# Mutating a minibinder against ribosomal RNA large subunit methyltransferase H

The target is ribosomal RNA large subunit methyltransferase H from a Hyphomicrobiales bacterium.

Target sequence: MRISVAAVGRLKTGAEKSLAADYFERTQGLCRKAGITKIAITELQESRAAEAKLRLADEGAALAAAVPPQAFRIVLDERGKAMTSEAFTDLIRKRQQEATADLAFLIGGPDGHSPQIRDSSNLLMAFGPATWPHRLVRIMLLEQIYRAVTIMVNHPYHRP

Starting binder: DDELDDAAIAVVVELFRRLLDRPRFDWERVIARIQEIYDEVKRNGVDEDREDRLFQEFVREFR

In silico complex, binder last:
């Protein structure tokens, strides 16, 4: 199974970029043992449109174009399902058991997601009840993907 | 204000960095604690000494 992460906006600081890269590289080094043949991240520009509705439409089109058209789409949204790391790992295992070729995670910009992107999702996911800035959502997702991979291969990073 | 938001994000990024090699799996408690810290820094800011204490307390809590 391949994993694609499509995220709107740029990470701002060297610390943000370094931490995201660390999680991503750790996942790349381990993911094949978990039956994940590739992980990729695509960073998309925030729309410069003056109105939020137009920004959401532009960003939604870019997100949809950045992932395989037949992917199982997990959209990160505050209204989504909160999961334990074990539940998130079981979701990934279930996608593999059902022969899902592509698993895609979509992270919106500062304005969130268009209704069209939310409605096209196979699953809405959240990190607890709080609203997080989109830059933190990316870091949290990358940590949870790494942790899920460590659970799948019994790596010592995860201890129940 | 954008400066307080960026300061709060920077604190959270450092909290995750302090967890990077920690084998604790307490995601719900970690996220709840990070949310409290994020909201506090966003409201009130943080100085270097208070920041260091927050990091030490956080690492101790999730050791």
């Amino acid at each position: 199974m391949r994993i694609s992460v499509a995220a709107v906006g740029r990470l701002k600081t060297g610390a943000e970029k370094s931490l995201a890269a660390d999680y991503f590289e750790r996942t790349q080094g381990l993911c094949r043992k978990a039956g994940i043949t590739k992980i990729a991240i695509t960073e998309l520009q925030e729309s410069r449109a003056a109105e939020a509705k137009l920004r959401l439409a532009d960003e939604g089109a870019a997100l949809a174009a950045a992932v395989p058209p037949q992917a199982f789409r997990i959209v990160l949204d505050e209204r989504g399902k909160a999961m334990t790391s074990e539940a998130f790992t079981d979701l990934i295992r279930k996608r593999q058991q059902e022969a899902t070729a592509d698993l895609a995670f979509l992270i919106g910009g500062p304005d969130g997601h268009s209704p069209q992107i939310r409605d096209s999702s196979n699953l809405l996911m959240a990190f607890g009840p709080a609203t997080w800035p989109h830059r933190l959502v990316r870091i949290m997702l990358l940590e949870q993907i790494y942790r899920a991979v460590t659970i799948m291969v019994n790596h010592p990073y995860h201890r129940p | 204000d954008d400066e307080l938001d960026d300061a709060a994000i920077a604190v959270v990024v450092e909290l995750f960095r302090r967890l990077l090699d920690r084998p604790r799996f307490d995601w719900e408690r970690v996220i709840a604690r990070i949310q409290e810290i994020y909201d506090e820094v966003k409201r009130n800011g943080v100085d270097e000494d208070r920041e260091d204490r927050l990091f030490q307390e956080f690492v101790r809590e999730f050791r």

Every structure and binding outcome here comes from prediction, not measurement.

## Step 1: D21E and E28K

Problem: Do D21E and E28K help or hurt the starting binder?

Solution: They hurt predicted binding, so the start remains the incumbent, the best design so far. Binder loop position 21 loses its salt bridge to target R26, and position 28, in helix 2, leaves target T84. Glutamate keeps aspartate's charge, so the bridge may depend on side-chain length.

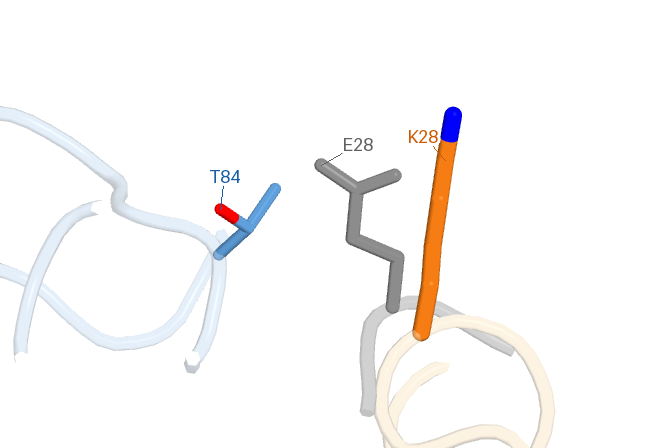
E28K beside target T84, with the old side chain gray, the new one orange and the target blue. Throughout, dashed lines are the polar contacts of just the one model drawn; the description keeps to bonds found in a majority of the models.

## Step 2: F25Y and Q35R

Problem: If the incumbent acquires F25Y and Q35R, which way does binding move?

Solution: Upward, the prediction says, and both mutations carry forward. In the loop, Y25 still lies against target R147 and adds a hydrogen bond to target E143, which phenylalanine's ring cannot make. In helix 2, R35 keeps the contacts with target A130 and W132 and bonds to the backbone of target T131. Either new bond could contribute.

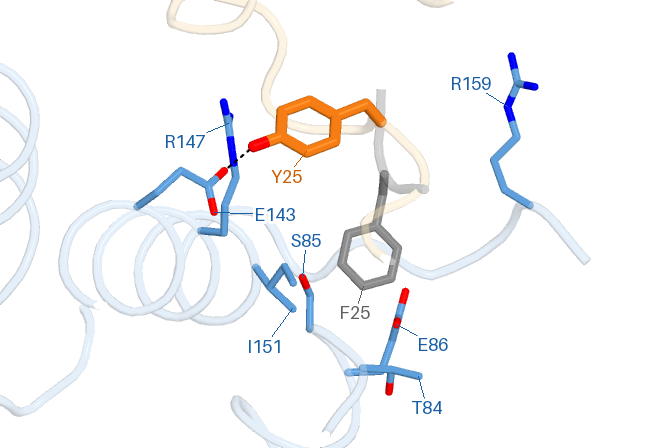
F25Y amid target residues including E143 and R147.

## Step 3: F16T, E28F, I34V and R35Y

Problem: Tighter or looser binding after F16T, E28F, I34V and R35Y?

Solution: Far looser in the prediction, with no reliable placement of the binder. In the incumbent, F16 of helix 1 rests on target I139, M140 and E143, E28 meets target T84, and I34 and R35 both touch target W132. Shrinking two hydrophobic side chains plausibly weakens the packing, but no single mutation can be blamed.

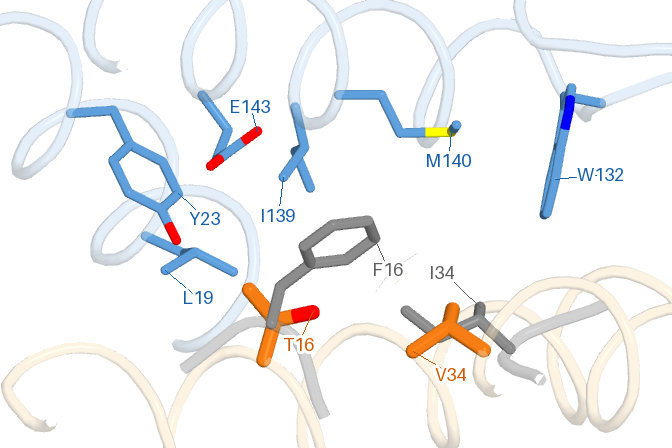
F16T and I34V with target residues including W132, I139 and M140.

## Step 4: L19M and L20Y

Problem: How would the binder mutations L19M and L20Y change the interaction?

Solution: They likely wouldn't; predicted binding is about level, and the incumbent stays. In helix 1, Y20 covers target D22, Y23 and R26 as leucine does, and also reaches target L19. Binder position 19 gives up only a glancing contact with target R147. Gains elsewhere may offset losses such as binder R17's bonds to target S18 and D22.

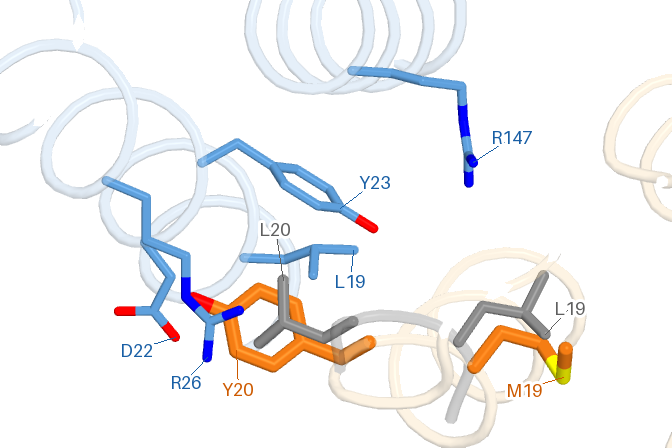
L20Y and L19M with target L19, D22, Y23, R26 and R147.

## Step 5: Y25D and I34R

Problem: Do Y25D and I34R help or hurt?

Solution: They hurt modelled binding. D25 loses tyrosine's contacts with target E143 and R147, while R34 trades packing on target W132 for a salt bridge to that same E143. Binder W27 and I31 also come off target M140, suggesting that the new charge pair does not repay the lost packing.

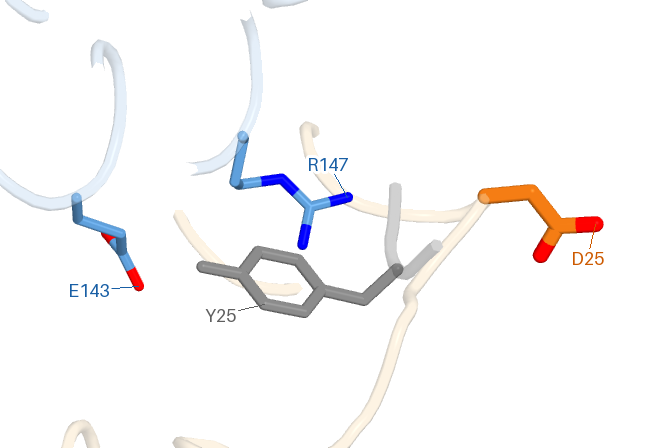
Y25D with target E143 and R147.

## Step 6: R17K, L19K, R24L and R35H

Problem: Where does binding go if the incumbent takes on R17K, L19K, R24L and R35H?

Solution: Downward, by prediction. In helix 1, K17 still touches target L19 but lacks arginine's hydrogen bond to target S18 and salt bridge to target D22. H35 preserves its predecessor's contacts, and binder positions 19 and 24 are peripheral. That makes R17K the likeliest cause, though it is not tested alone.

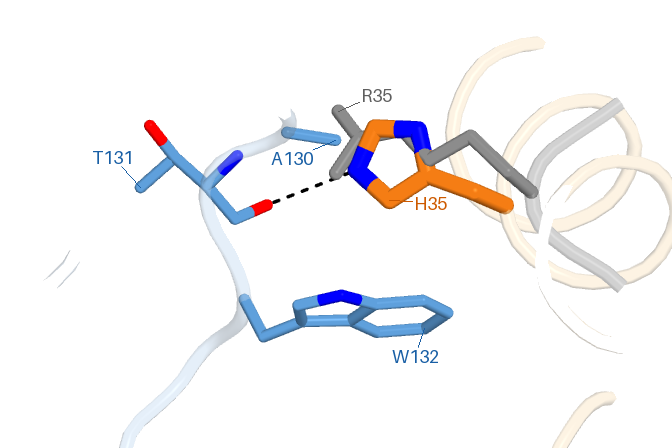
R35H with target A130, T131 and W132.

## Step 7: D6A, I9L, F16Y and Y25W

Problem: Is binding tighter or looser with D6A, I9L, F16Y and Y25W?

Solution: Looser, as computed. In helix 1, A6 cannot form the salt bridge to target R135, L9 shifts from target P133 toward E16 and R135, and Y16 loses target Y23 and I139. W25 stays on target R147 without bonding to E143. Several losses may be adding up.

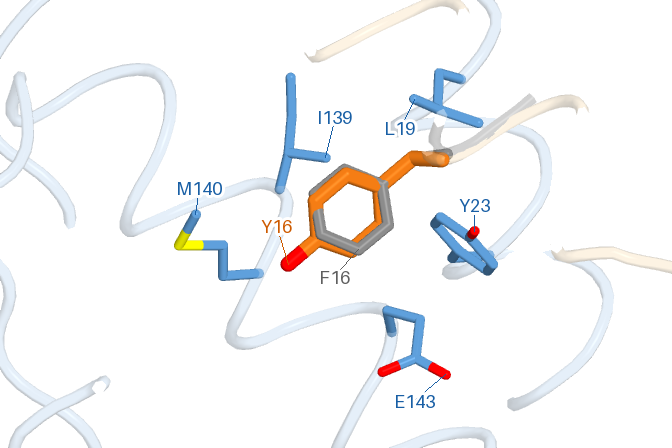
F16Y with target L19, Y23, I139, M140 and E143.

## Step 8: R17F and R35H

Problem: What would R17F and R35H do to the interaction?

Solution: They are predicted to weaken it greatly. F17 lies against target A15, S18 and L19, but its ring cannot replace arginine's polar bonds. This time H35 also loses the bond to target T131's backbone. Losing polar anchors on both helices may explain the size of the drop.

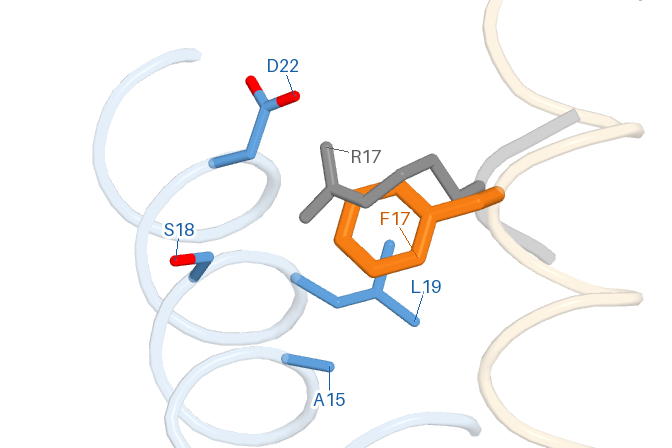
R17F with target A15, S18, L19 and D22.

## Step 9: R17K and W27K

Problem: Does pairing R17K with W27K help or hurt?

Solution: It hurts predicted binding. K17 again misses target S18 and D22. In helix 2, W27 spans target F127, M140, E143 and Q144, whereas K27 keeps only the last, hydrogen bonding to it and to target M83's backbone. A thin, flexible lysine is probably a poor substitute for the broad ring.

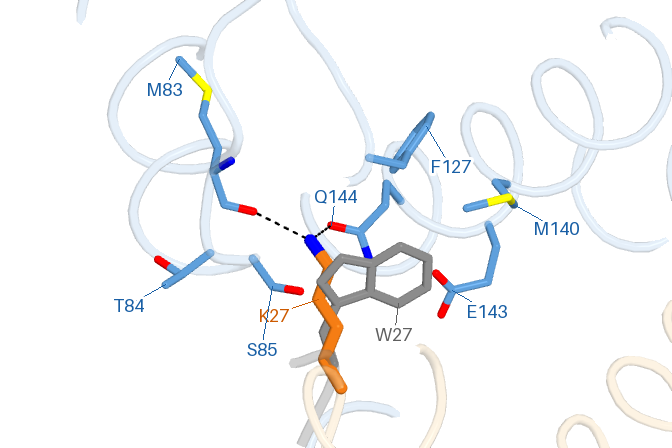
W27K with target residues including M83, F127, M140 and Q144.

## Step 10: D6M and Y38F

Problem: Given D6M and Y38F, in which direction would binding move?

Solution: It is expected to fall. Uncharged M6 gives up the salt bridge to target R135, while F38, in helix 2, retains tyrosine's contacts with target W132, P133 and L136. The missing charge is the more visible explanation, but the missing hydroxyl may matter too.

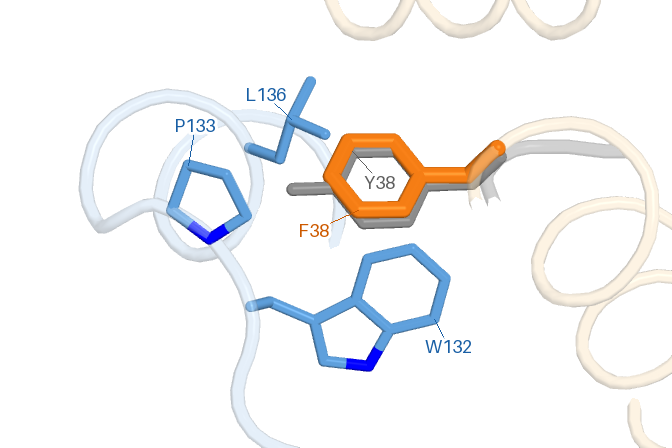
Y38F with target W132, P133 and L136.

## Step 11: V13P, R17S, L20Y and R22E

Problem: Tighter or looser after V13P, R17S, L20Y and R22E?

Solution: Much looser by prediction, and the bound arrangement is uncertain. Binder V13 normally sits against target A15, E16 and L19, and proline there probably distorts helix 1. Serine lacks R17's reach and charge, and R22E puts an acid where the loop backbone bonds to target R147. L20Y, tolerated in step 4, is a less likely culprit.

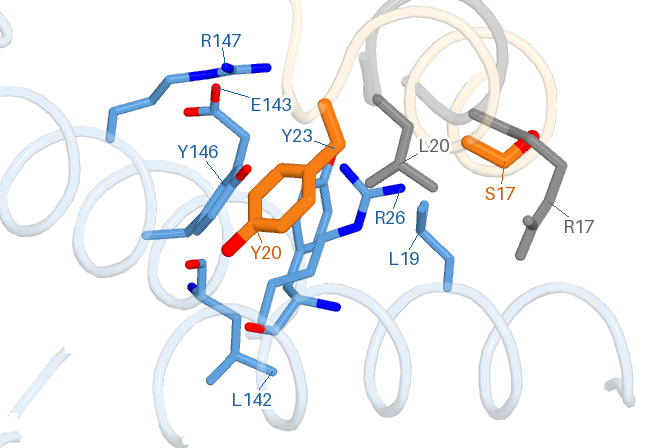
L20Y and R17S laid onto the incumbent's pose, with target residues including L19, Y23 and R26.

## Step 12: V12R and L20K

Problem: How would V12R and L20K alter the interaction?

Solution: They would weaken it sharply in the model, which finds no trustworthy docking. In the incumbent's helix 1, V12 meets target L136, and L20 meets target D22, Y23 and R26. A bulky charge against leucine could be costly, as could lysine near a target arginine.

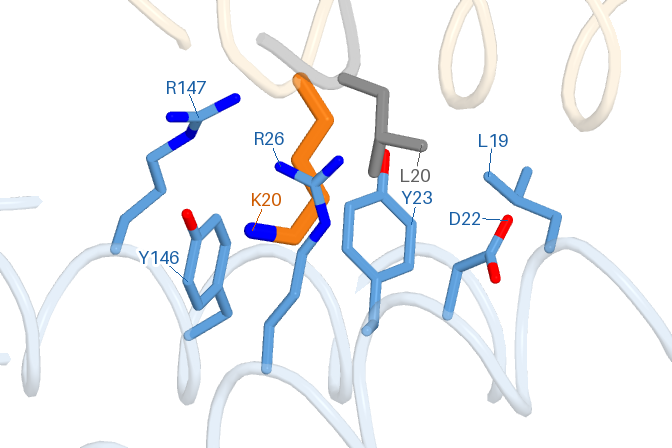
L20K laid onto the incumbent's pose, with target residues including D22, Y23 and R26.

## Step 13: F16L, R17E, Y25H and E28R

Problem: Do F16L, R17E, Y25H and E28R help or hurt?

Solution: They hurt computed binding. L16 touches target L19 instead of the patch around target M140. E17 loses the bonds to target S18 and D22, and H25 only grazes the surface near target R147, while R28 keeps target T84. Smaller side chains at 16 and 25 and the reversed charge at 17 are all plausible causes.

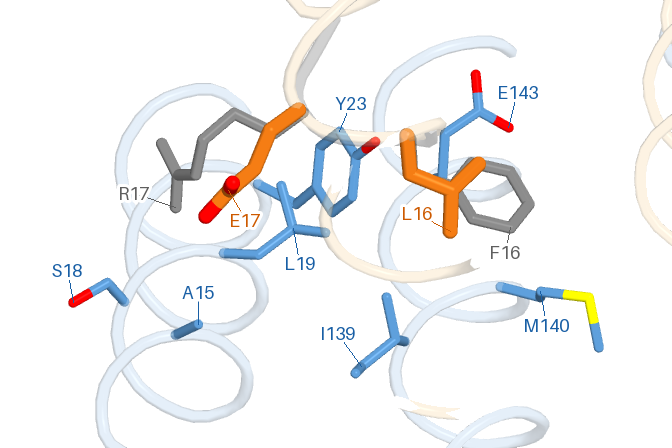
F16L and R17E with target residues including S18, L19, I139 and M140.

## Step 14: I9F and I31F

Problem: Suppose the incumbent gains I9F and I31F. Which way does binding shift?

Solution: Steeply downward, in the prediction. F9 adds target E16 and R135 to its neighbors, and F31, in helix 2, exchanges target W132 for F127 and Q144. Meanwhile binder D6 loses its salt bridge, and binder V13 and F16 each lose a contact. The larger rings may push the surrounding interface out of place.

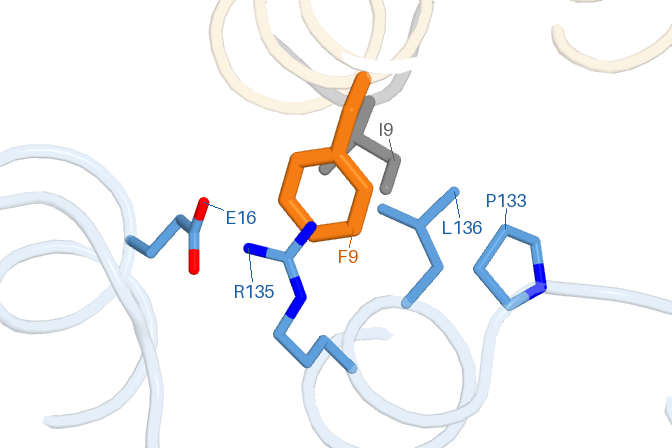
I9F with target E16, P133, R135 and L136.

## Step 15: D6E, P23G, R24A and E28D

Problem: Do D6E, P23G, R24A and E28D make binding tighter or looser?

Solution: Tighter, as predicted, and all four join the incumbent. The longer E6 bridges to both target K12 and R135, despite the like charge of target E16 nearby. Binder G23 and A24, in the loop, and D28 only brush the target. Binder W27 gains target R147 but leaves M140, and binder Y25 loses target E143 and R147, so its bond from step 2 appears dispensable. The double bridge may explain the gain, though a changed loop shape could contribute.

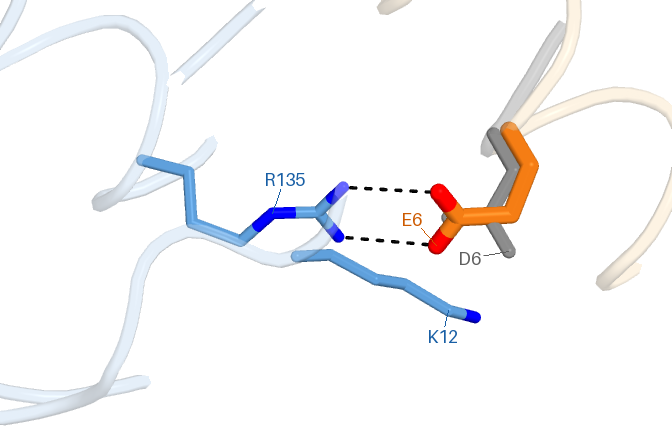
D6E with target K12 and R135.

## Step 16: L20I, D21W, R22K and Y38W

Problem: How would L20I, D21W, R22K and Y38W affect the interaction?

Solution: They are expected to weaken it severely. I20 loses target D22 and the backbone hydrogen bond to target R26, and W21 cannot keep the salt bridge to that arginine. K22 makes no lasting contact, while W38 keeps tyrosine's partners. The weakened hold on target R26 seems the best explanation, and binder Y25's regained contacts do not compensate.

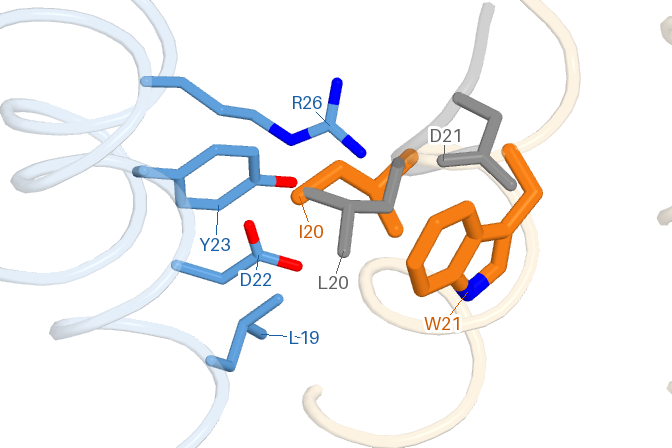
L20I and D21W with target L19, D22, Y23 and R26.

## Step 17: Y38F and V46A

Problem: Do Y38F and V46A help or hurt?

Solution: They hurt predicted binding. F38 still meets target W132, P133 and L136, and binder loop position 46 has no stable contact before or after. The contacts do not explain this result.

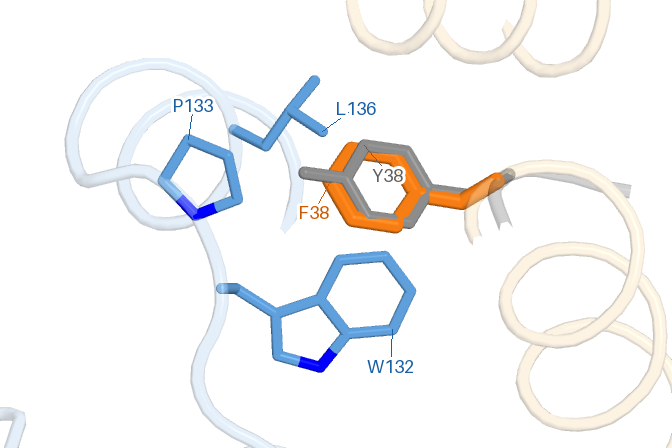
Y38F beside target W132, P133 and L136.

## The resulting design

The best design overall is the incumbent from step 15, which carries D6E, P23G, R24A, F25Y, E28D and Q35R. It is predicted to bind better than the start, with a confidently modelled interface.

Final binder: DDELDEAAIAVVVELFRRLLDRGAYDWDRVIARIREIYDEVKRNGVDEDREDRLFQEFVREFR

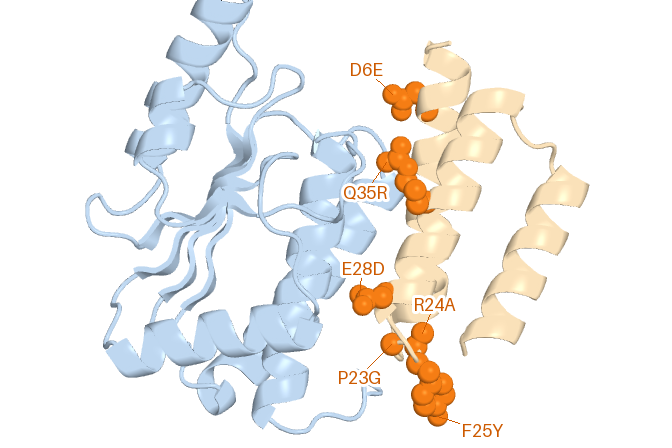
The whole final complex, with the target pale blue, the binder pale orange and side chains that differ from the start as orange spheres.

## What this target wants from a binder

The predictions favor a closely fitted hydrophobic center. Binder I9 and V12 cover target L136, V13 meets target A15 and L19, and F16 and I31 rest on target M140. Binder W27 lies on target E143 and R147, and Y38 on target W132 and P133. Position 20 suits leucine and appears to tolerate tyrosine.

Around that center, they favor charges with suitable reach: glutamate at 6 for target K12 and R135, arginine at 17 for target S18 and D22, and aspartate at 21 for target R26. Arginine at 35, bonding to target T131's backbone, is favored together with tyrosine at 25.

They disfavor designs that remove those salt bridges, shrink binder F16, enlarge I9 and I31 together, put proline in helix 1, or place charges at packing positions 12, 20, 27 and 34. Even the conservative D21E, R17K and Y38F appear only in designs predicted to bind less well. Because every step combines mutations, each single-position preference remains an inference.